# Reading an antibody interface on a cupin domain protein

A phenylalanine near the end of the target chain offers a broad aromatic ring at a site otherwise rich in prolines and glycines. The target is a cupin domain protein from Alphaproteobacteria, and the binder is an antibody Fv with heavy (HC) and light (LC) variable domains. Every structure and binding outcome here is computed, and none is measured.

Target sequence: MKKLLTAVCAAALLSSPVLADAHKDDHIVFLGEVAWQDVIPGVQLALGWGGPAAGDDIWLLRMAPGVGIPSHAHTNDYWGLTIQGTWVHVHEDGSETATTAGDYAFVEGGVFHADRCDGEVVCIGLLDFDGERDAIFPE

Starting binder: VH: QVQLVQSGAEVKKPGASVKVSCKAFGYTFTRHVIHWVRQAPGQGLEWVGWINPYYGSTNYAQKFQGRVTMTRDTSISTAYMELSRLRSDDTAVYYCARHNHKGWAFDIWGQGTMVTVSS VL: DIQMTQSPSSVSASVGDRVTIACRASESVYIFLNWYQQRPGKAPQLLIYAASSLQSGVPSRFSGSGSGTDFTLTINSLQPEDFATYYCQQGFGLTATFGGGTKLEIK

A model of the two together, with the target as the first chain:
């Protein structure tokens, strides 16, 4: 029994729960298959990764040309990657920064900002939150 | 100058359909959502729905779901609202209005189209 | 559905008066409350957006305040051209809802 238990422990490590872990360690997002959800006229979000259990969220944002999001904040910071279009960030002081494909922005949690899609191309962005995504509107 | 110009007044019988047009001038039509709002005689304003002219996507007030269809023709910068199975209580002025993202407000309105439904 | 309750339904006032019009939402719309003026036989015109922001070309005697569920439109020093009906409108989310209107009559 001890000899068998020693062999089973070695084989159990090779066949251990690591191989049986069915969690979302591998997750591939195809933009053509995301579940876009309208949030305001001309603006959609899709959950790319995360949710209530994950602790960090990656969201996809889509804005029709000329459409935008008025002043809002988030509880948590995010890094935003522009995938497509001209995504304009409107800062709290009213200054504007335009980003295009491959440009990368940090947006501090708790600071009010606005967004819009300039140009003639749909804006698509990836938002990598340091925590859950929410929206806080001015009071 | 920026404006929305609507088609002329319509008189219809109960059970018919009506299609109202809204032509945009002075701005890029596809860059602004168009809302439709109606006003019965002596009554207040009632939201009907919106169309995004870029996508052609729509959202309708629950009351109108199944009876209203909003479309557009981007080649002539024109939005349309069609209301079917008309009833006498659909008698109203129908407005189109341009969405402004800054306050989710309607910053430009058409002149209105009177639709009268009578037997 | 977010319901908008507007009061009073009508008010009579004299030129030079201060008039206030109230609007209440059935749930919070944050600051996304807009005000419109409609003159007889005309389309509505935007006065105030996002609770307190004055639309371009609107006289400074118009002001808006409030957030959440309770909002106010104020007209300081009423003028003859201010005779109209006023509507509040929430634009939060995917739908819109209007208040019942306030008819302002000038004595």
């Amino acid at each position: 029994m001890k000899k068998l238990l020693t062999a089973v422990c070695a084989a159990a490590l090779l066949s251990s729960p690591v191989l049986a872990d069915a969690h979302k360690d591998d997750h591939i997002v195809f933009l053509g298959e995301v579940a876009w959800q309208d949030v305001i006229p001309g603006v959609q979000l899709a959950l790319g990764w995360g949710g209530p259990a994950a602790g960090d969220d990656i969201w996809l944002l889509r804005m029709a040309p000329g459409v935008g999001i008025p002043s809002h904040a988030h509880t948590n910071d995010y890094w935003g990657l522009t995938i497509q279009g001209t995504w304009v960030h409107v800062h709290e002081d009213g200054s504007e920064t335009a980003t295009t494909a491959g440009d990368y922005a940090f947006v501090e949690g708790g600071v009010f900002h606005a967004d819009r899609c300039d140009g003639e191309v749909v804006c698509i962005g990836l938002l990598d939150f340091d925590g859950e995504r929410d929206a806080i509107f001015p009071e | 100058q920026v404006q929305l110009v609507q088609s002329g007044a319509e008189v219809k019988k109960p059970g018919a359909s009506v299609k109202v047009s809204c032509k945009a001038f002075g701005y890029t039509f596809t860059r602004h959502v168009i809302h439709w709002v109606r006003q019965a005689p002596g009554q207040g304003l009632e939201w009907v729905g919106w169309i995004n002219p870029y996508y052609g996507s729509t959202n309708y007030a629950q009351k109108f779901q199944g009876r209203v269809t909003m479309t557009r023709d981007t080649s002539i910068s024109t939005a349309y609202m069609e209301l079917s199975r008309l009833r006498s209580d659909d008698t109203a002025v129908y407005y189109c209005a341009r969405h402004n993202h800054k306050g989710w407000a309607f910053d430009i309105w058409g002149q209105g189209t009177m639709v009268t439904v009578s037997s | 559905d977010i319901q908008m309750t507007q009061s009073p339904s009508s008010v009579s006032a004299s030129v030079g008066d201060r008039v206030t019009i109230a609007c209440r939402a059935s749930e919070s719309v944050y600051i996304f409350l807009n005000w419109y003026q409609q003159r007889p036989g005309k389309a509505p015109q935007l006065l105030i957006y996002a609770a307190s922001s004055l639309q371009s070309g609107v006289p400074s005697r118009f002001s808006g305040s409030g957030s959440g569920t309770d909002f106010t439109l104020t007209i300081n020093s009423l003028q003859p051209e201010d005779f109209a009906t006023y509507y509040c409108q929430q634009g939060f989310g995917l739908t819109a809802t209007f208040g019942g209107g306030t008819k302002l009559e000038i004595k």

Numbering runs sequentially along each chain and follows no antibody scheme. In the starting model, HC V33, W50 and H99 gather around target P41, while LC Y30, F32 and F92 meet that phenylalanine, target F137. Each design is made from and compared with the reference, meaning the best binder so far, initially the starting one.

## 1. LC Y30R

Following LC Y30R, the binder is predicted to bind the target much more weakly. The original tyrosine, in CDR-L1, lies against target F137 and E139. Arginine might seem a good partner for the glutamate, but it gives up an aromatic ring beside the phenylalanine, a plausible cost. The variant has no reliably modelled binding arrangement, so its new contacts are unknown, and the reference stays.

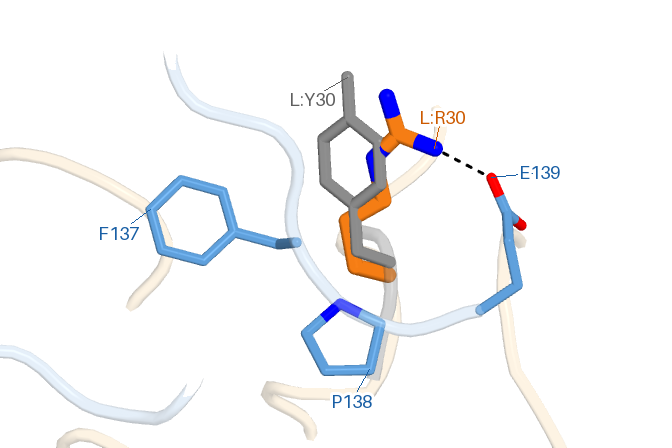
LC Y30R is shown with the old side chain in gray, the new one in orange, and target F137, P138 and E139 in blue. These views use one predicted model apiece and draw its polar contacts as dashes; the text counts only contacts that most of the models share.

## 2. HC W104S

When HC W104S is introduced into the reference, predicted binding declines. This CDR-H3 tryptophan rests on target I40 and P70, spanning two separate stretches of the chain. The serine variant cannot be placed with confidence, but such a small polar side chain probably leaves that nonpolar surface uncovered. Tryptophan is kept.

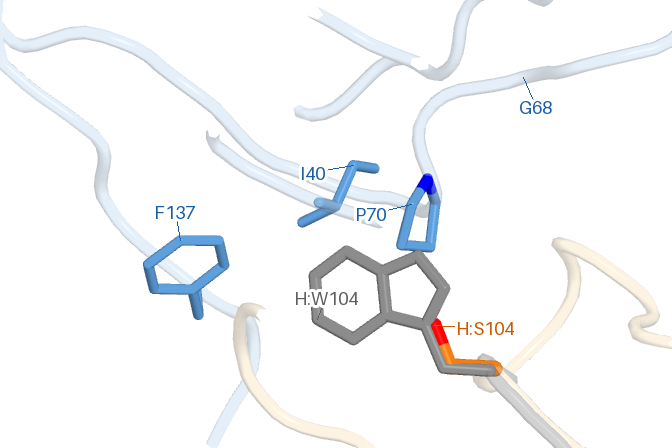
HC W104S is shown beside target I40, G68, P70 and F137.

## 3. LC L94M

With LC L94M, computed affinity falls far below that of the reference. The leucine, in CDR-L3, sits along the target strand formed by D38, V39 and I40. Methionine is also hydrophobic, but it is unbranched and more flexible, which suggests that shape matters here. No dependable model of its contacts is available to confirm this, and leucine remains.

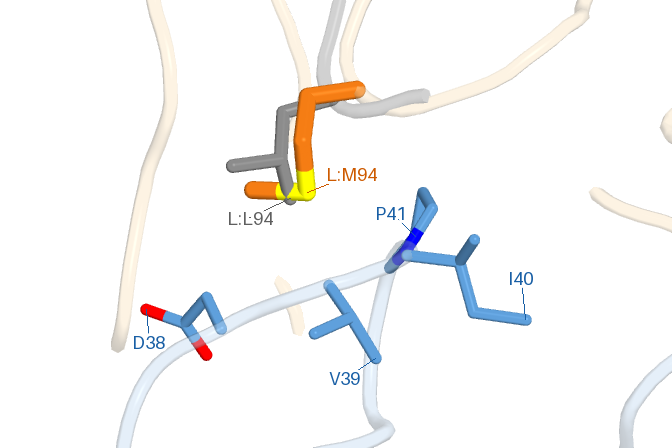
LC L94M appears alongside target D38, V39, I40 and P41.

## 4. HC R31I

HC R31I is predicted to be strongly unfavorable for binding. The CDR-H1 arginine lies against target P65 and G66 and makes a hydrogen bond to the backbone of target G119. An isoleucine side chain has neither that reach nor a hydrogen-bond donor. This may explain the loss, although the variant's placement is uncertain, and the replacement is dropped.

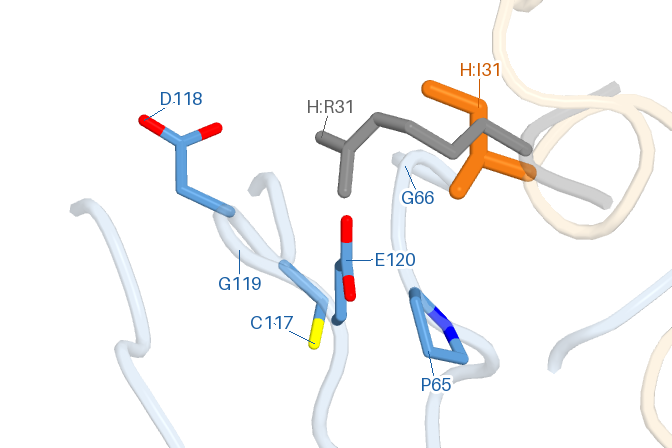
HC R31I is drawn with target P65, G66 and C117 through E120.

## 5. LC Y30D

Where LC Y30D is made, modelled affinity drops steeply. Aspartate removes the ring that meets target F137 and would bring a negative charge close to target E139. Repulsion is possible, though the new geometry is unresolved. Since positively charged arginine also fares badly, loss of the tyrosine's packing is the simpler shared explanation. The reference is unchanged.

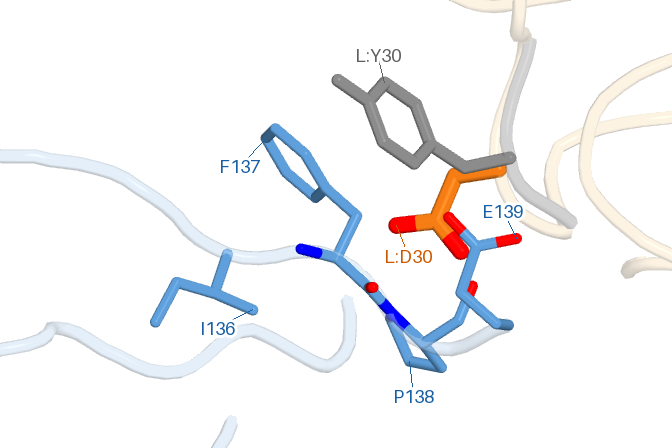
LC Y30D is laid onto the earlier design's pose, near target I136, F137, P138 and E139.

## 6. LC L94Y

For LC L94Y, the affinity prediction is sharply down. Tyrosine puts a long, rigid ring where leucine fits against target D38, V39 and I40. It may be too bulky for that space, but without a trustworthy arrangement of the complex, no particular clash can be identified. The design is set aside.

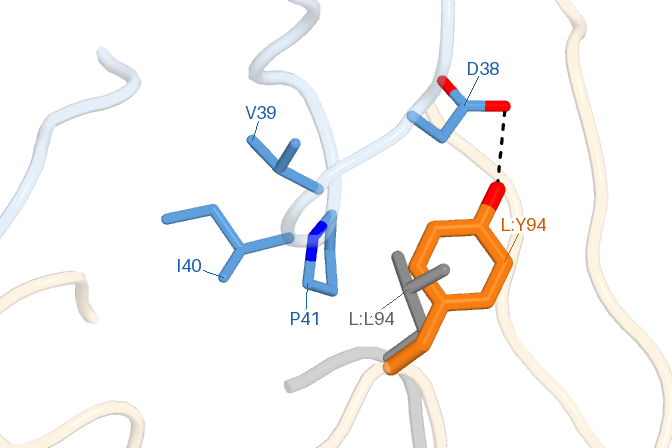
LC L94Y is shown against target D38 through P41.

## 7. LC Y30L

Following LC Y30L, the binder is expected to hold the target far more weakly. Leucine offers target F137 and E139 an uncharged, nonpolar neighbor, yet this variant also lacks a convincing bound model. Taken together, the arginine, aspartate and leucine results suggest a need for tyrosine's flat ring, its hydroxyl, or both. Tyrosine stays.

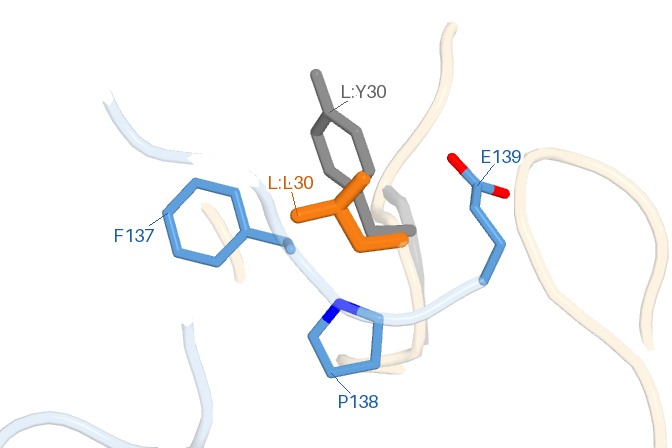
LC Y30L is overlaid on the earlier design's pose, with target F137, P138 and E139.

## 8. LC L94N

When LC L94N enters the reference, computed binding deteriorates greatly. Asparagine is close to leucine in size, but its polar amide is probably a poor substitute against target V39 and I40. Its actual contacts cannot be assigned. Alongside methionine and tyrosine, it suggests that this position depends on both shape and nonpolar character, and leucine is retained.

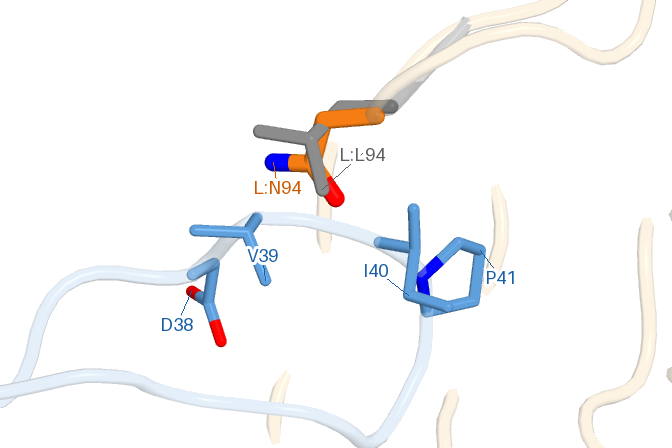
LC L94N is drawn next to target D38, V39, I40 and P41.

## 9. HC Y55P

The HC Y55P variant has much lower predicted affinity than the reference. The tyrosine, in CDR-H2, touches target A64. Proline removes the aromatic ring, restricts the backbone and eliminates a backbone hydrogen-bond donor, so it could distort the loop that also carries HC Y54. The modelled complex is too uncertain to show this, and proline is not adopted.

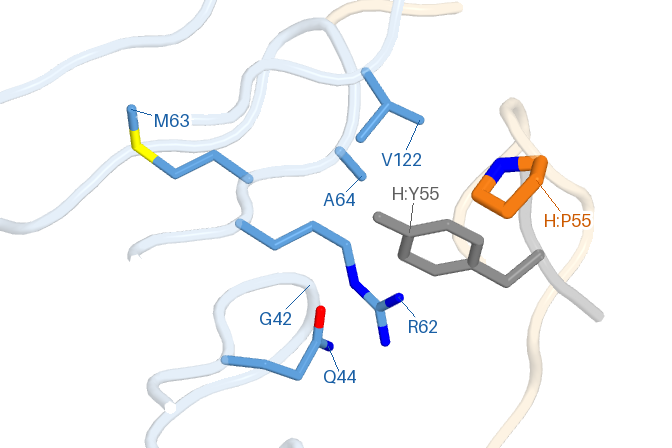
HC Y55P appears with target G42, Q44, R62, M63, A64 and V122.

## 10. HC R31L

HC R31L is unfavorable for predicted binding, though less severely than isoleucine at the same position. Neither side chain can reproduce arginine's hydrogen bond to the target G119 backbone, a likely common cause. Neither variant is reliably positioned, so contacts do not explain the difference between them. Arginine is kept.

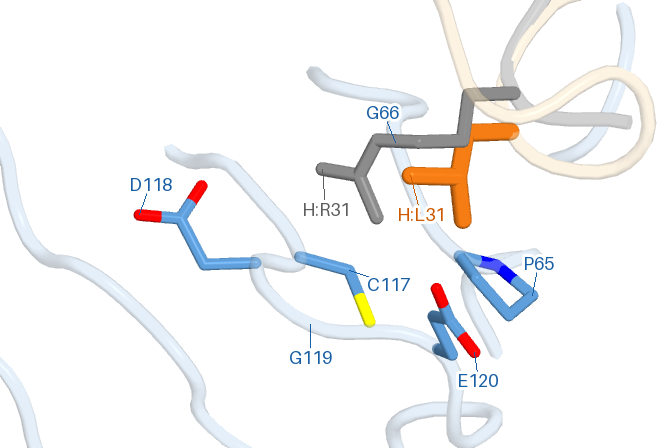
HC R31L is shown near target P65, G66 and C117 through E120.

## 11. LC G93V

Where LC G93V is made, the binder's expected affinity falls. This CDR-L3 glycine only grazes target V39, I40 and P41, but light contact need not mean spare room. Valine could crowd the interface or disfavor a backbone shape that glycine permits, perhaps shifting neighboring LC L94. Its contacts remain undetermined, and glycine stays.

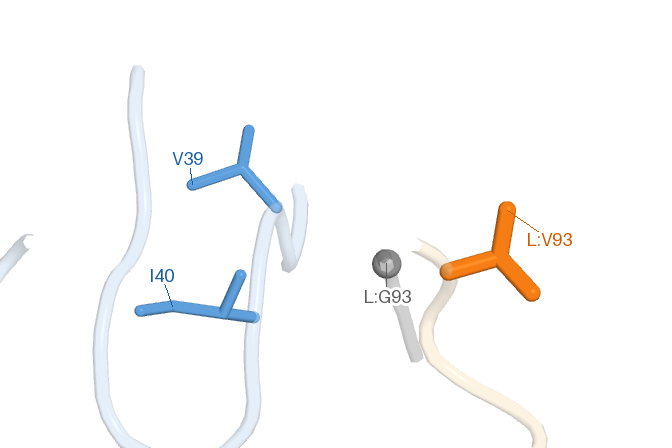
LC G93V is drawn beside target V39 and I40.

## 12. HC Y55D

For HC Y55D, the affinity prediction is up. The tyrosine's contact with target A64 disappears, and aspartate makes no consistent target contact in this design, so direct contacts do not explain the gain. One possibility is a longer-range attraction to nearby target R62. The result also suggests that proline's penalty comes from proline itself more than from losing the ring. This design becomes the reference.

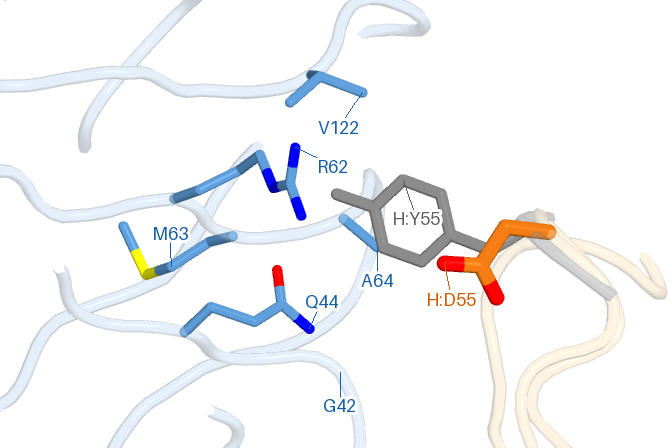
HC Y55D is shown with target G42, Q44, R62, M63, A64 and V122.

## 13. HC S57N

Following HC S57N, the binder is predicted to bind more strongly. The CDR-H2 serine has no persistent partner on the target, whereas asparagine forms a hydrogen bond to target D38. Its longer side chain probably brings a donor within reach of that acidic residue. HC Y55D+S57N is carried forward as the reference.

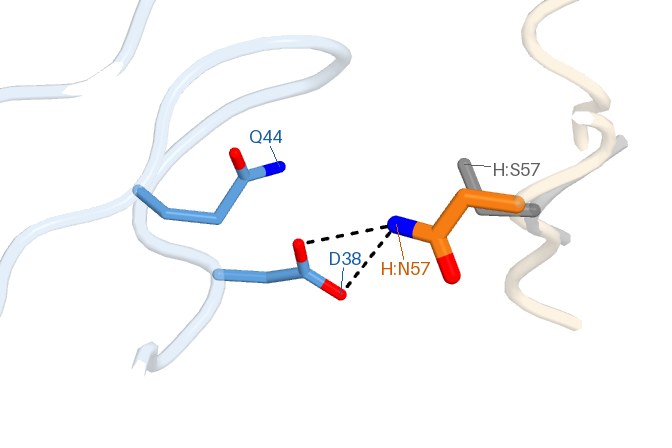
HC S57N appears beside target D38 and Q44.

## 14. LC I31R

When LC I31R is introduced into the reference, modelled binding holds about steady. The CDR-L1 isoleucine contacts target P138 and E139, while arginine keeps only the contact with E139. Neighboring LC F32 also loses its contact with target P138. Attraction to the glutamate might offset the reduced packing, although no salt bridge is seen. The reference keeps isoleucine.

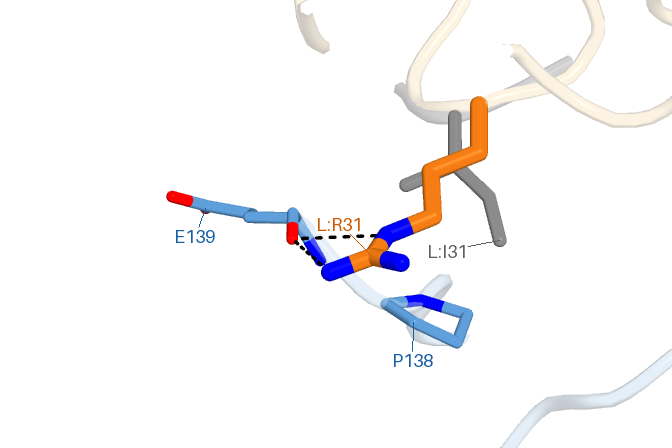
LC I31R is drawn with target P138 and E139.

## 15. HC N52V

With HC N52V, computed affinity rises above that of the reference. The CDR-H2 asparagine only brushes target G42, A64 and V67, whereas valine settles against target G42. Glycine leaves its backbone accessible, and a compact nonpolar group may cover it without the cost of burying a polar amide. The replacement is kept.

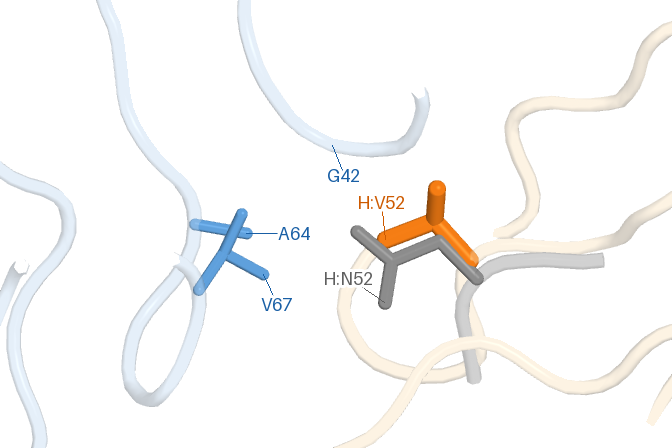
HC N52V is shown near target G42, A64 and V67.

## The resulting binder

The best design is HC N52V+Y55D+S57N, with all three replacements in CDR-H2 and the LC unchanged. Its predicted binding is far better than that of the start, and its interface is modelled with confidence. In this complex HC D55 forms a salt bridge with target R62, a pairing that is not evident when the aspartate is first introduced.

Final binder: VH: QVQLVQSGAEVKKPGASVKVSCKAFGYTFTRHVIHWVRQAPGQGLEWVGWIVPYDGNTNYAQKFQGRVTMTRDTSISTAYMELSRLRSDDTAVYYCARHNHKGWAFDIWGQGTMVTVSS VL: DIQMTQSPSSVSASVGDRVTIACRASESVYIFLNWYQQRPGKAPQLLIYAASSLQSGVPSRFSGSGSGTDFTLTINSLQPEDFATYYCQQGFGLTATFGGGTKLEIK

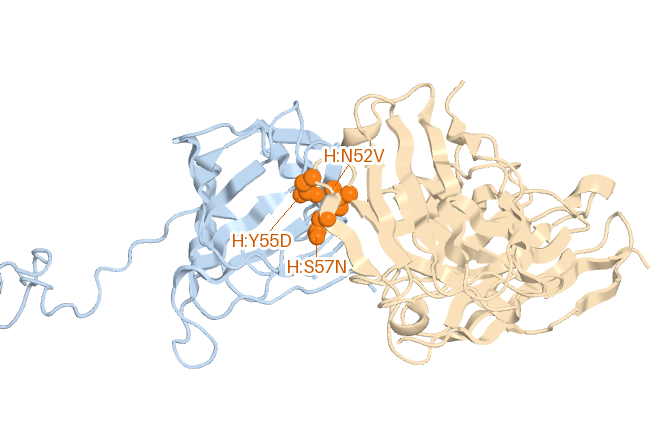
The whole final complex shows the target in pale blue, the binder in pale orange, and the side chains from HC N52V+Y55D+S57N as orange spheres.

## What this target wants from a binder

The predictions favor large aromatic side chains at two patches: LC Y30 against target F137 and E139, and HC W104 across target I40 and P70. They favor leucine at LC 94 along target D38 to I40, glycine beside it at LC 93, and a long hydrogen-bond donor, HC R31, reaching the target G119 backbone. HC V33, W50 and H99 around target P41, HC Y54 on target A64, P65 and V122, and LC F32 and F92 on target F137 also support the modelled interface, though no replacement tests them.

In CDR-H2, predicted binding benefits from modestly sized side chains matched to their neighbors: nonpolar valine at HC 52 against target G42, acidic aspartate at HC 55 near target R62, and an amide at HC 57 for target D38.

The predictions argue against charged or aliphatic substitutes for LC Y30, aliphatic ones for HC R31, a small polar residue at HC 104, proline at HC 55 and added bulk at LC 93. At LC 94 they disfavor even the seemingly conservative methionine, so similar chemistry appears to be insufficient there without a matching shape.